# Fitting a helical minibinder to a Spirulina oxidoreductase

The starting design is a 94-residue minibinder that lays three helices against a largely hydrophobic surface of its target, a DCC family thiol-disulfide oxidoreductase from Spirulina. Every structure and binding outcome here is computed, not measured.

Target sequence: MANPRYHVIYDGNCNLCVTFTQLLEQFDRGHLFDYTPMQDEATLAQWGIACQSGALGMILLDAQNPNHKWQGSAAAEEIARLLPLGDLFVQMYRNIPGMKPMGDRIYDQVRDNRYAWFGERESTYYSERRST

Starting binder: SSELNKLKLAILKFVYNLAKANPDLMKEFVEFLREALELVKKKLEEEGMSEEDREYLRIYSELMDEFYNVVMAVAAGESGEEVVRKFVKKLLNQ

A model of the two together, with the target as the first chain:
């Protein structure tokens, strides 16, 4: 049984966000993460996370220190850092002038258009690797 | 593999929509990603590259090539239908 190091909070009603979550589940062979849809208000309340609708990016929580969290593009960046070879890639991403601001803008465009581009699900996706 | 192809298809739709929305931004971004990949490769060569590192590097290089091809095709004005057709053809031939 793995104790995850981090909690990933995703939009379980967004087709793109669910696809990303499922791909992350595939790459996370070391079981660093568990995955909770932001629609699971009871679990979020246990972590002190207010339910936030629609326009929020993903949230990453440090399971050992729940006051330490990343939101939006920062969450995506930290997740990327934790994937195989990710620390080196994120080092380069942060050190190439202009790259991080561009990545942040791309994230914001995706977040703001995710339903229009990829559609909304009729029911929330609940990962089998959920915390609760 | 089937899992890698599933990943490539999921990312195709994502990259296509971003490239359609802002082709100049995406062109610049994929060039930066290529630079980052080369720097990571150089760093691993200096420190010693495990078999696992080599496999992940190959996977990331393939994904980068796919991203680049999609972005350049969209920036050149190719239709979404043509871009998808080319991509699917490459997957079936691999």
């Amino acid at each position: 049984m793995a104790n995850p190091r981090y909690h990933v909070i995703y939009d379980g009603n967004c087709n793109l966000c669910v696809t990303f979550t499922q791909l992350l589940e595939q790459f996370d062979r070391g079981h660093l993460f568990d995955y909770t849809p932001m629609q699971d208000e009871a679990t979020l309340a246990q972590w002190g996370i207010a339910c936030q609708s629609g326009a929020l990016g993903m949230i990453l929580l440090d399971a050992q220190n729940p006051n330490h969290k990343w939101q939006g593009s920062a969450a995506a960046e930290e997740i990327a850092r934790l994937l195989p070879l990710g620390d080196l890639f994120v080092q380069m991403y942060r050190n190439i002038p202009g790259m991080k601001p561009m990545g942040d803008r791309i994230y914001d465009q995706v977040r703001d258009n995710r339903y229009a581009w990829f559609g909304e699900r009729e029911s929330t996706y609940y990962s089998e690797r959920r915390s609760t | 593999s089937s899992e890698l192809n599933k990943l490539k298809l999921a990312i195709l739709k994502f990259v296509y929509n971003l490239a359609k929305a802002n082709p100049d931004l995406m062109k610049e971004f994929v060039e930066f990603l290529r630079e980052a990949l080369e720097l990571v490769k150089k760093k691993l060569e200096e420190e010693g590259m495990s078999e696992e590192d080599r496999e992940y590097l190959r996977i990331y290089s393939e994904l980068m090539d796919e991203f680049y091809n999609v972005v350049m095709a969209v920036a050149a004005g190719e239709s979404g239908e043509e871009v998808v057709r080319k991509f699917v053809k490459k997957l079936l031939n691999q």

The binder's helix 1 runs from target L23 and F27 to target V110, W117 and F118. Helix 2 follows a strip from target I106 and M102 to L88 and F89, while helix 3 covers the target loop holding P84 and L85.

Each candidate is a mutated copy of the reference, the best binder so far, and is compared with it. The starting design is the first reference.

## The end of helix 2 and the start of helix 1

The first candidate, V40Y, replaces a valine nestled against target L88 and F89. Predicted affinity falls sharply, and the binder can no longer be placed on the target with confidence. Tyrosine may simply be too large for this space.

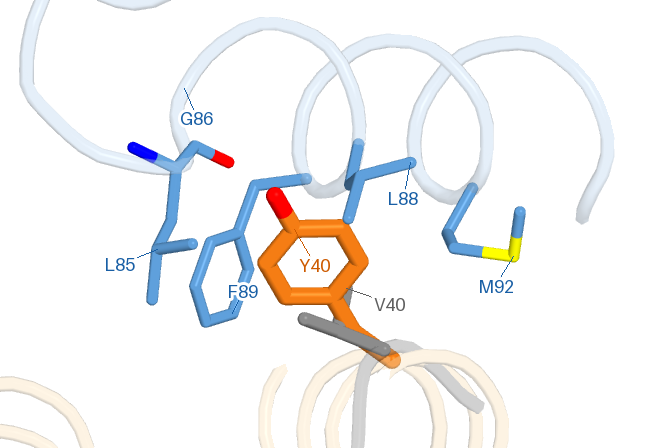
V40Y overlaid on the reference pose near target L88 and F89, with the old side chain gray, the new one orange and target residues blue. Each close-up shows one of several predicted models, with close polar atoms joined by dashes; the text goes by what most predictions agree on, which may be fewer bonds.

Next door, L39I changes a leucine resting on target M92. Predicted affinity holds about level. Isoleucine reaches the same methionine, suggesting that either branching pattern serves. Like other ties, it is not carried forward.

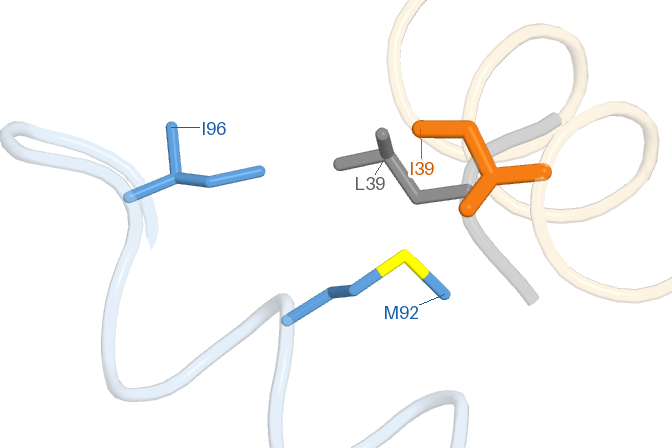
L39I beside target M92 and I96.

On helix 1, L7M swaps out a leucine that touches target L23 and F27. The predicted effect is neutral. Methionine only grazes target L23, so close packing here may matter little.

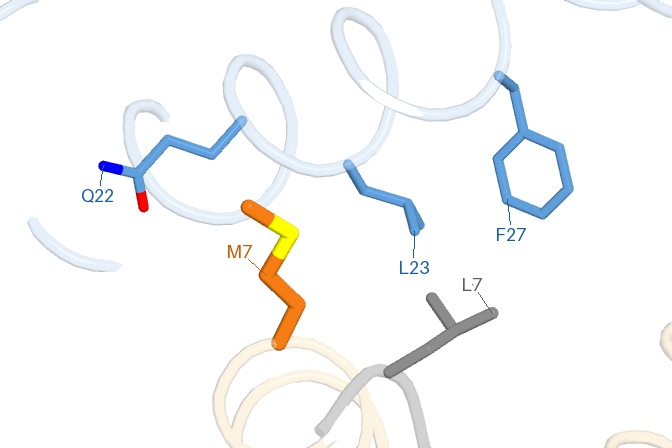
L7M with target Q22, L23 and F27.

## Helix 3 and the target loop

D53Y replaces an aspartate lying against target L85. The predicted effect is strongly negative. Tyrosine still meets that leucine, while binder Y56 loses touch with target F27. A bulky ring might disturb its neighbors, but the contacts do not explain so large a drop.

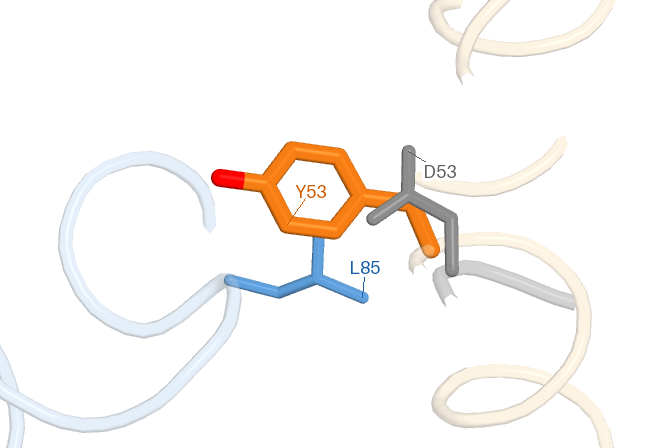
D53Y next to target L85.

Y56M alters the tyrosine that spans target F27 and P84. Predicted affinity falls. Methionine touches target P84 and L85 but misses F27, and binder F14 parts from target F118. A flat ring may fill this site better than a flexible chain.

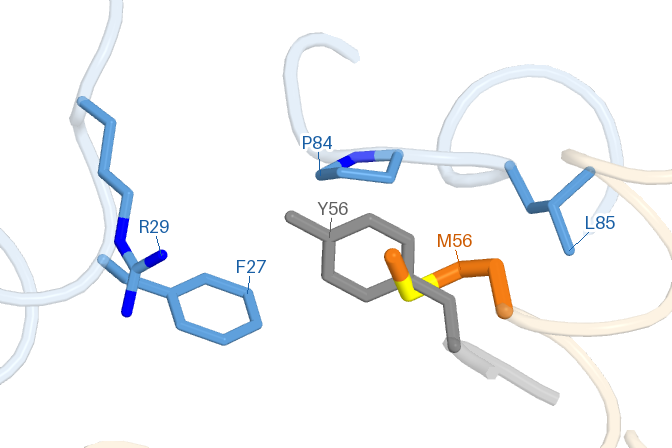
Y56M among target F27, R29, P84 and L85.

## Across the three-helix face

In K13F+F29N, the original lysine just brushes target F118, and the original phenylalanine lies on target M102 and I106. Together the mutations lower predicted affinity. Binder F13 now sits against target F118 and binder E28 gains a salt bridge to target R105, but N29 hardly reaches the old ring's partners. A small polar group on a hydrophobic strip is the likely cost, though neither mutation is tested alone.

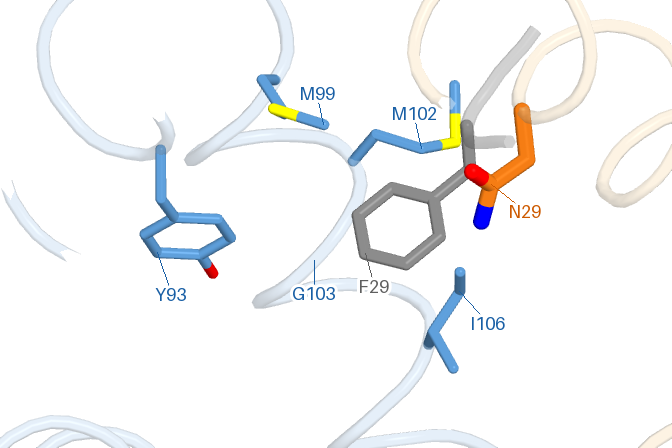
F29N facing target Y93, M99, M102 and I106.

L7F puts a ring in place of the leucine on target L23 and F27. Predicted affinity is essentially unchanged. Phenylalanine keeps both partners, and its extra bulk apparently adds nothing.

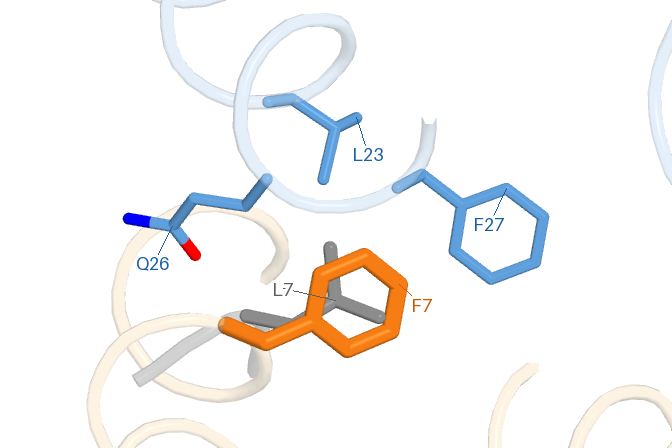
L7F near target L23, Q26 and F27, with the old binder overlaid on the new pose.

K43Q removes the charge from a side chain leaning on target L88. The predicted effect is negligible. Glutamine keeps the contact, which probably depends on the carbon stem that both residues share.

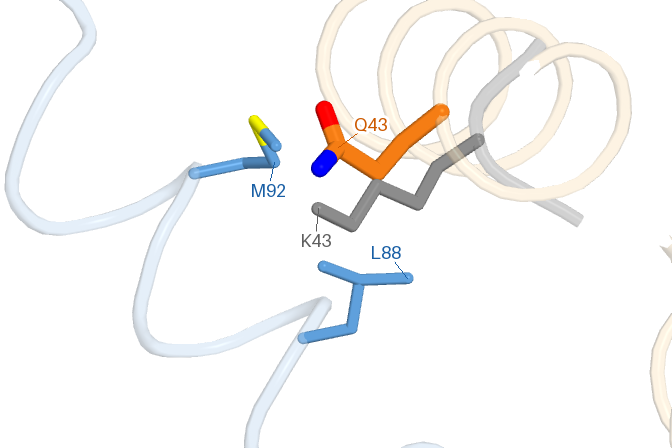
K43Q alongside target L88 and M92.

Binder Y60 touches target L85 and F89 and hydrogen-bonds to the backbone of target P84; Y60F deletes its hydroxyl. Predicted affinity falls steeply, leaving no reliable bound arrangement. Since the ring remains, the hydrogen bond is the likely missing piece, perhaps because it fixes helix 3 against the loop.

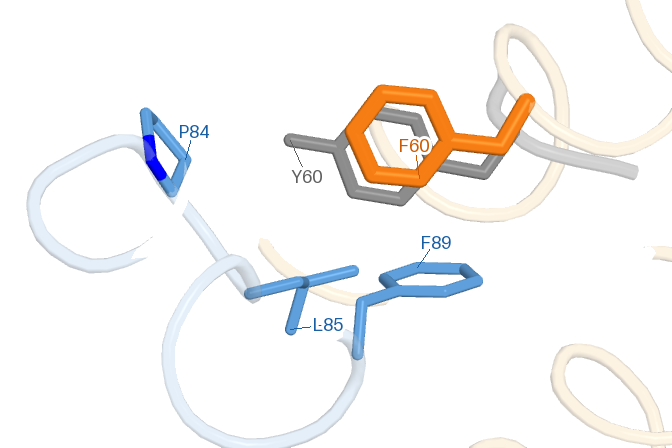
Y60F with target P84, L85 and F89.

## Helix 1 and the far end of helix 2

A21K lengthens an alanine that touches target W117. Predicted affinity stays about where it is. Lysine also meets the tryptophan, while binder N17 loses contact with it, so there seems to be room for a long side chain but no reward.

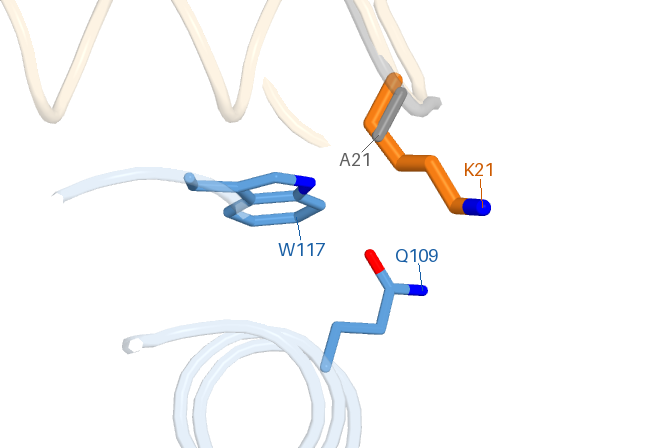
A21K near target Q109 and W117.

L7W brings the largest side chain to the leucine's site on target L23 and F27. The predicted effect is neutral. Tryptophan spreads over target T19, Q22, L23 and Q26, a reminder that a wider footprint need not improve a design.

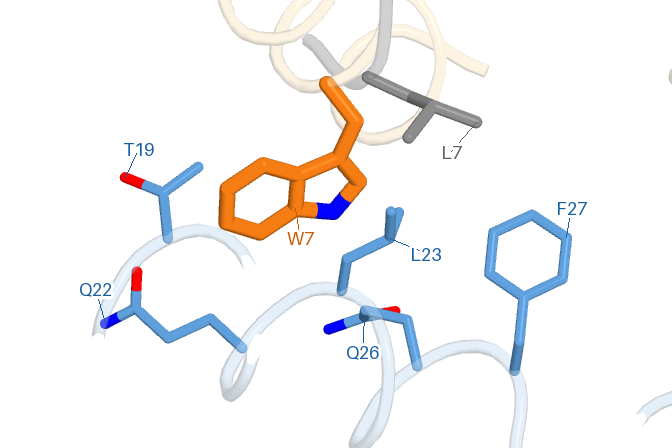
L7W against target T19, Q22, L23, Q26 and F27.

F14L trims a phenylalanine set among target L16, V110 and F118. Predicted affinity rises, and this candidate becomes the reference. Leucine keeps target V110 and F118 and trades L16 for W117, while binder A21 leaves that tryptophan. A smaller hydrophobe may fit more comfortably beside the target's rings. Binder Y56 also loses target F27 here, so that loss alone is unlikely to explain the helix 3 setbacks.

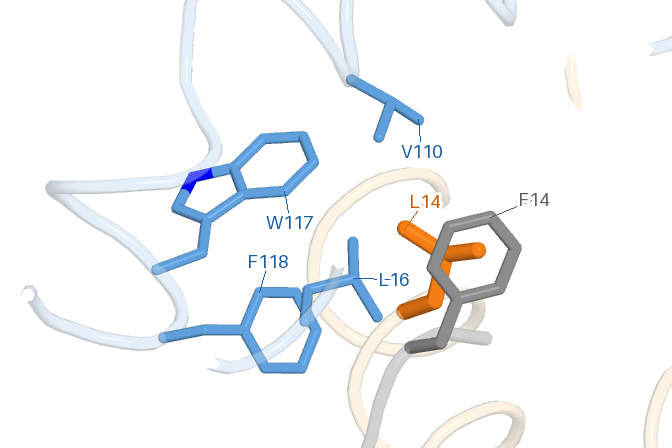
F14L among target L16, V110, W117 and F118.

On that background, A10L+L44I changes an alanine that scarcely reaches target T19 and F118, and a leucine touching target L85 and L88. The predicted effect is positive, and both mutations join the reference. Binder L10 settles against target L16 and T19, while I44 keeps its predecessor's partners. The new leucine plausibly covers surface that F14L vacated, but the gain cannot be assigned to either mutation alone.

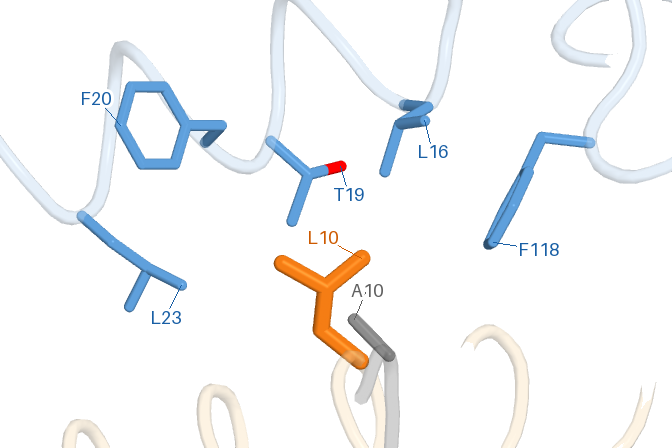
A10L with target L16, T19, F20, L23 and F118.

L18S+V40S puts serines in place of a leucine contacting target I106, Q109, V110 and W117, and the valine on target L88 and F89. Predicted affinity falls, so the reference stands. Binder S18 loses target I106 and only skims the others, and S40 loses target F89. Both serines probably give up useful hydrophobic burial, in unknown shares.

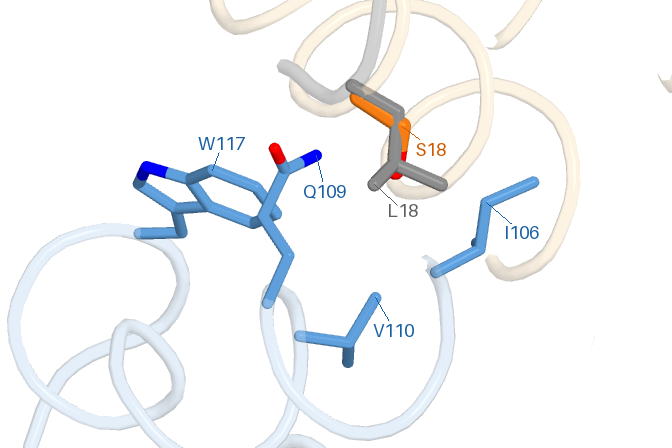
L18S facing target I106, Q109, V110 and W117.

## The polar side chains of helix 1

N17H replaces an asparagine beside target W117. Predicted affinity shows no real change. Histidine reaches both target W117 and F118, while binder K13 loses a hydrogen bond that it makes to the target W117 backbone in the reference. These changes may offset each other, or both may be minor.

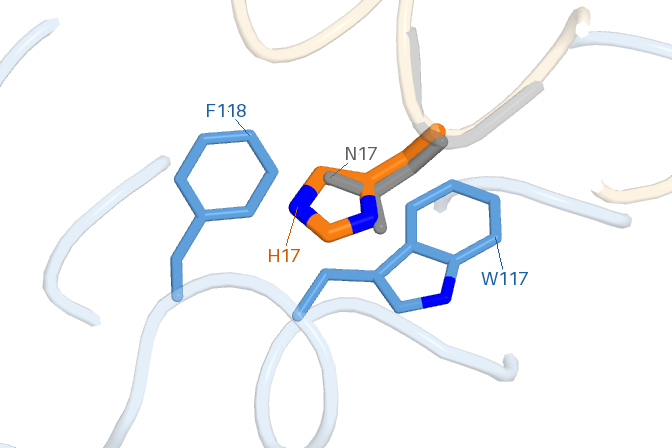
N17H beside target W117 and F118.

E3L+N17H repeats that swap by target W117 and also replaces a glutamate touching target Q26. The pair has a neutral predicted effect. Binder L3 meets target L23 and Q26, histidine behaves as before, and the K13 bond is again absent. Since N17H alone is neutral, the leucine appears to add little.

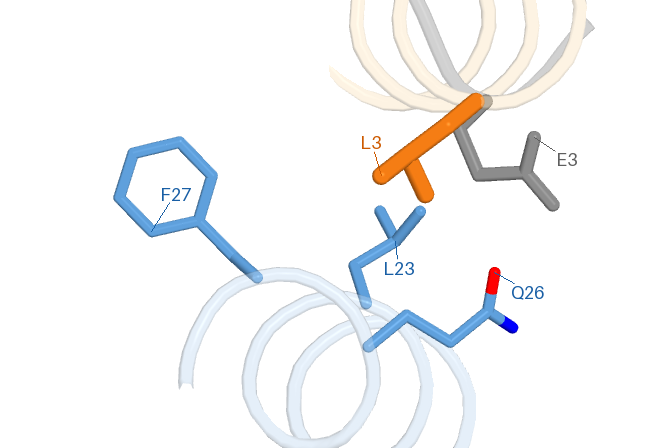
E3L near target L23, Q26 and F27.

K13E reverses the charge of the lysine that bonds to the target W117 backbone and rests on target F118. Predicted affinity is about the same. Glutamate keeps the F118 contact without the bond, suggesting that neither the bond nor the positive charge is essential.

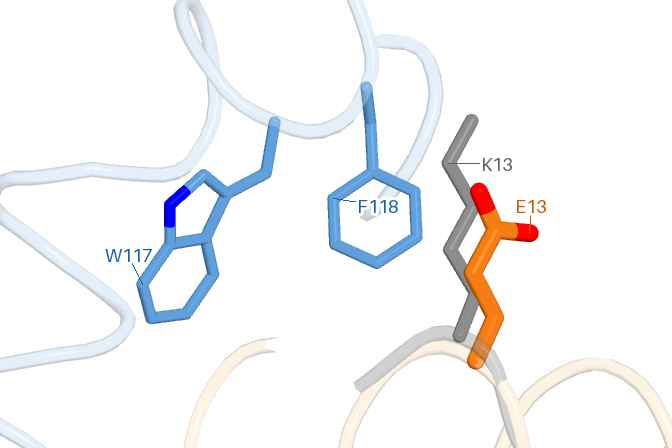
K13E with target W117 and F118.

## The whole interface

The best design carries A10L+F14L+L44I. Its predicted affinity is far above that of the starting design, and its interface is modelled with confidence.

Final binder: SSELNKLKLLILKLVYNLAKANPDLMKEFVEFLREALELVKKKIEEEGMSEEDREYLRIYSELMDEFYNVVMAVAAGESGEEVVRKFVKKLLNQ

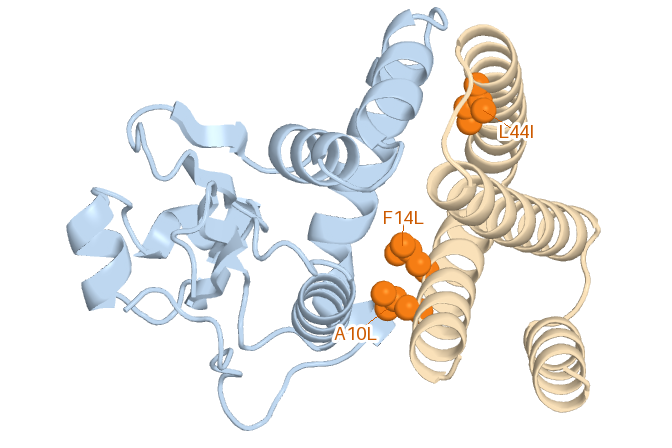
The final complex, with the target pale blue, the binder pale orange and the side chains from A10L, F14L and L44I as orange spheres.

The predictions favor a hydrophobic binder face with carefully sized side chains. On helix 1, that means leucines at 10, 14 and 18, covering target L16, T19, V110, W117 and F118. The evidence is cleanest at 14, where leucine on its own improves on phenylalanine.

On helix 2, they favor keeping a large hydrophobe at 29 over target M102 and I106, a compact valine at 40 against target L88 and F89, and a branched hydrophobe at 44. On helix 3, they favor aspartate at 53, tyrosine at 56 and especially tyrosine at 60, whose hydroxyl reaches the target P84 backbone. Binder positions 3, 7, 13, 17, 21, 39 and 43 each accept a substitution with little predicted effect.

The changes to avoid, by these predictions, are tyrosine at 40 or 53, methionine at 56, loss of the hydroxyl at 60 and, judging from paired mutations, small polar residues at 18, 29 and 40.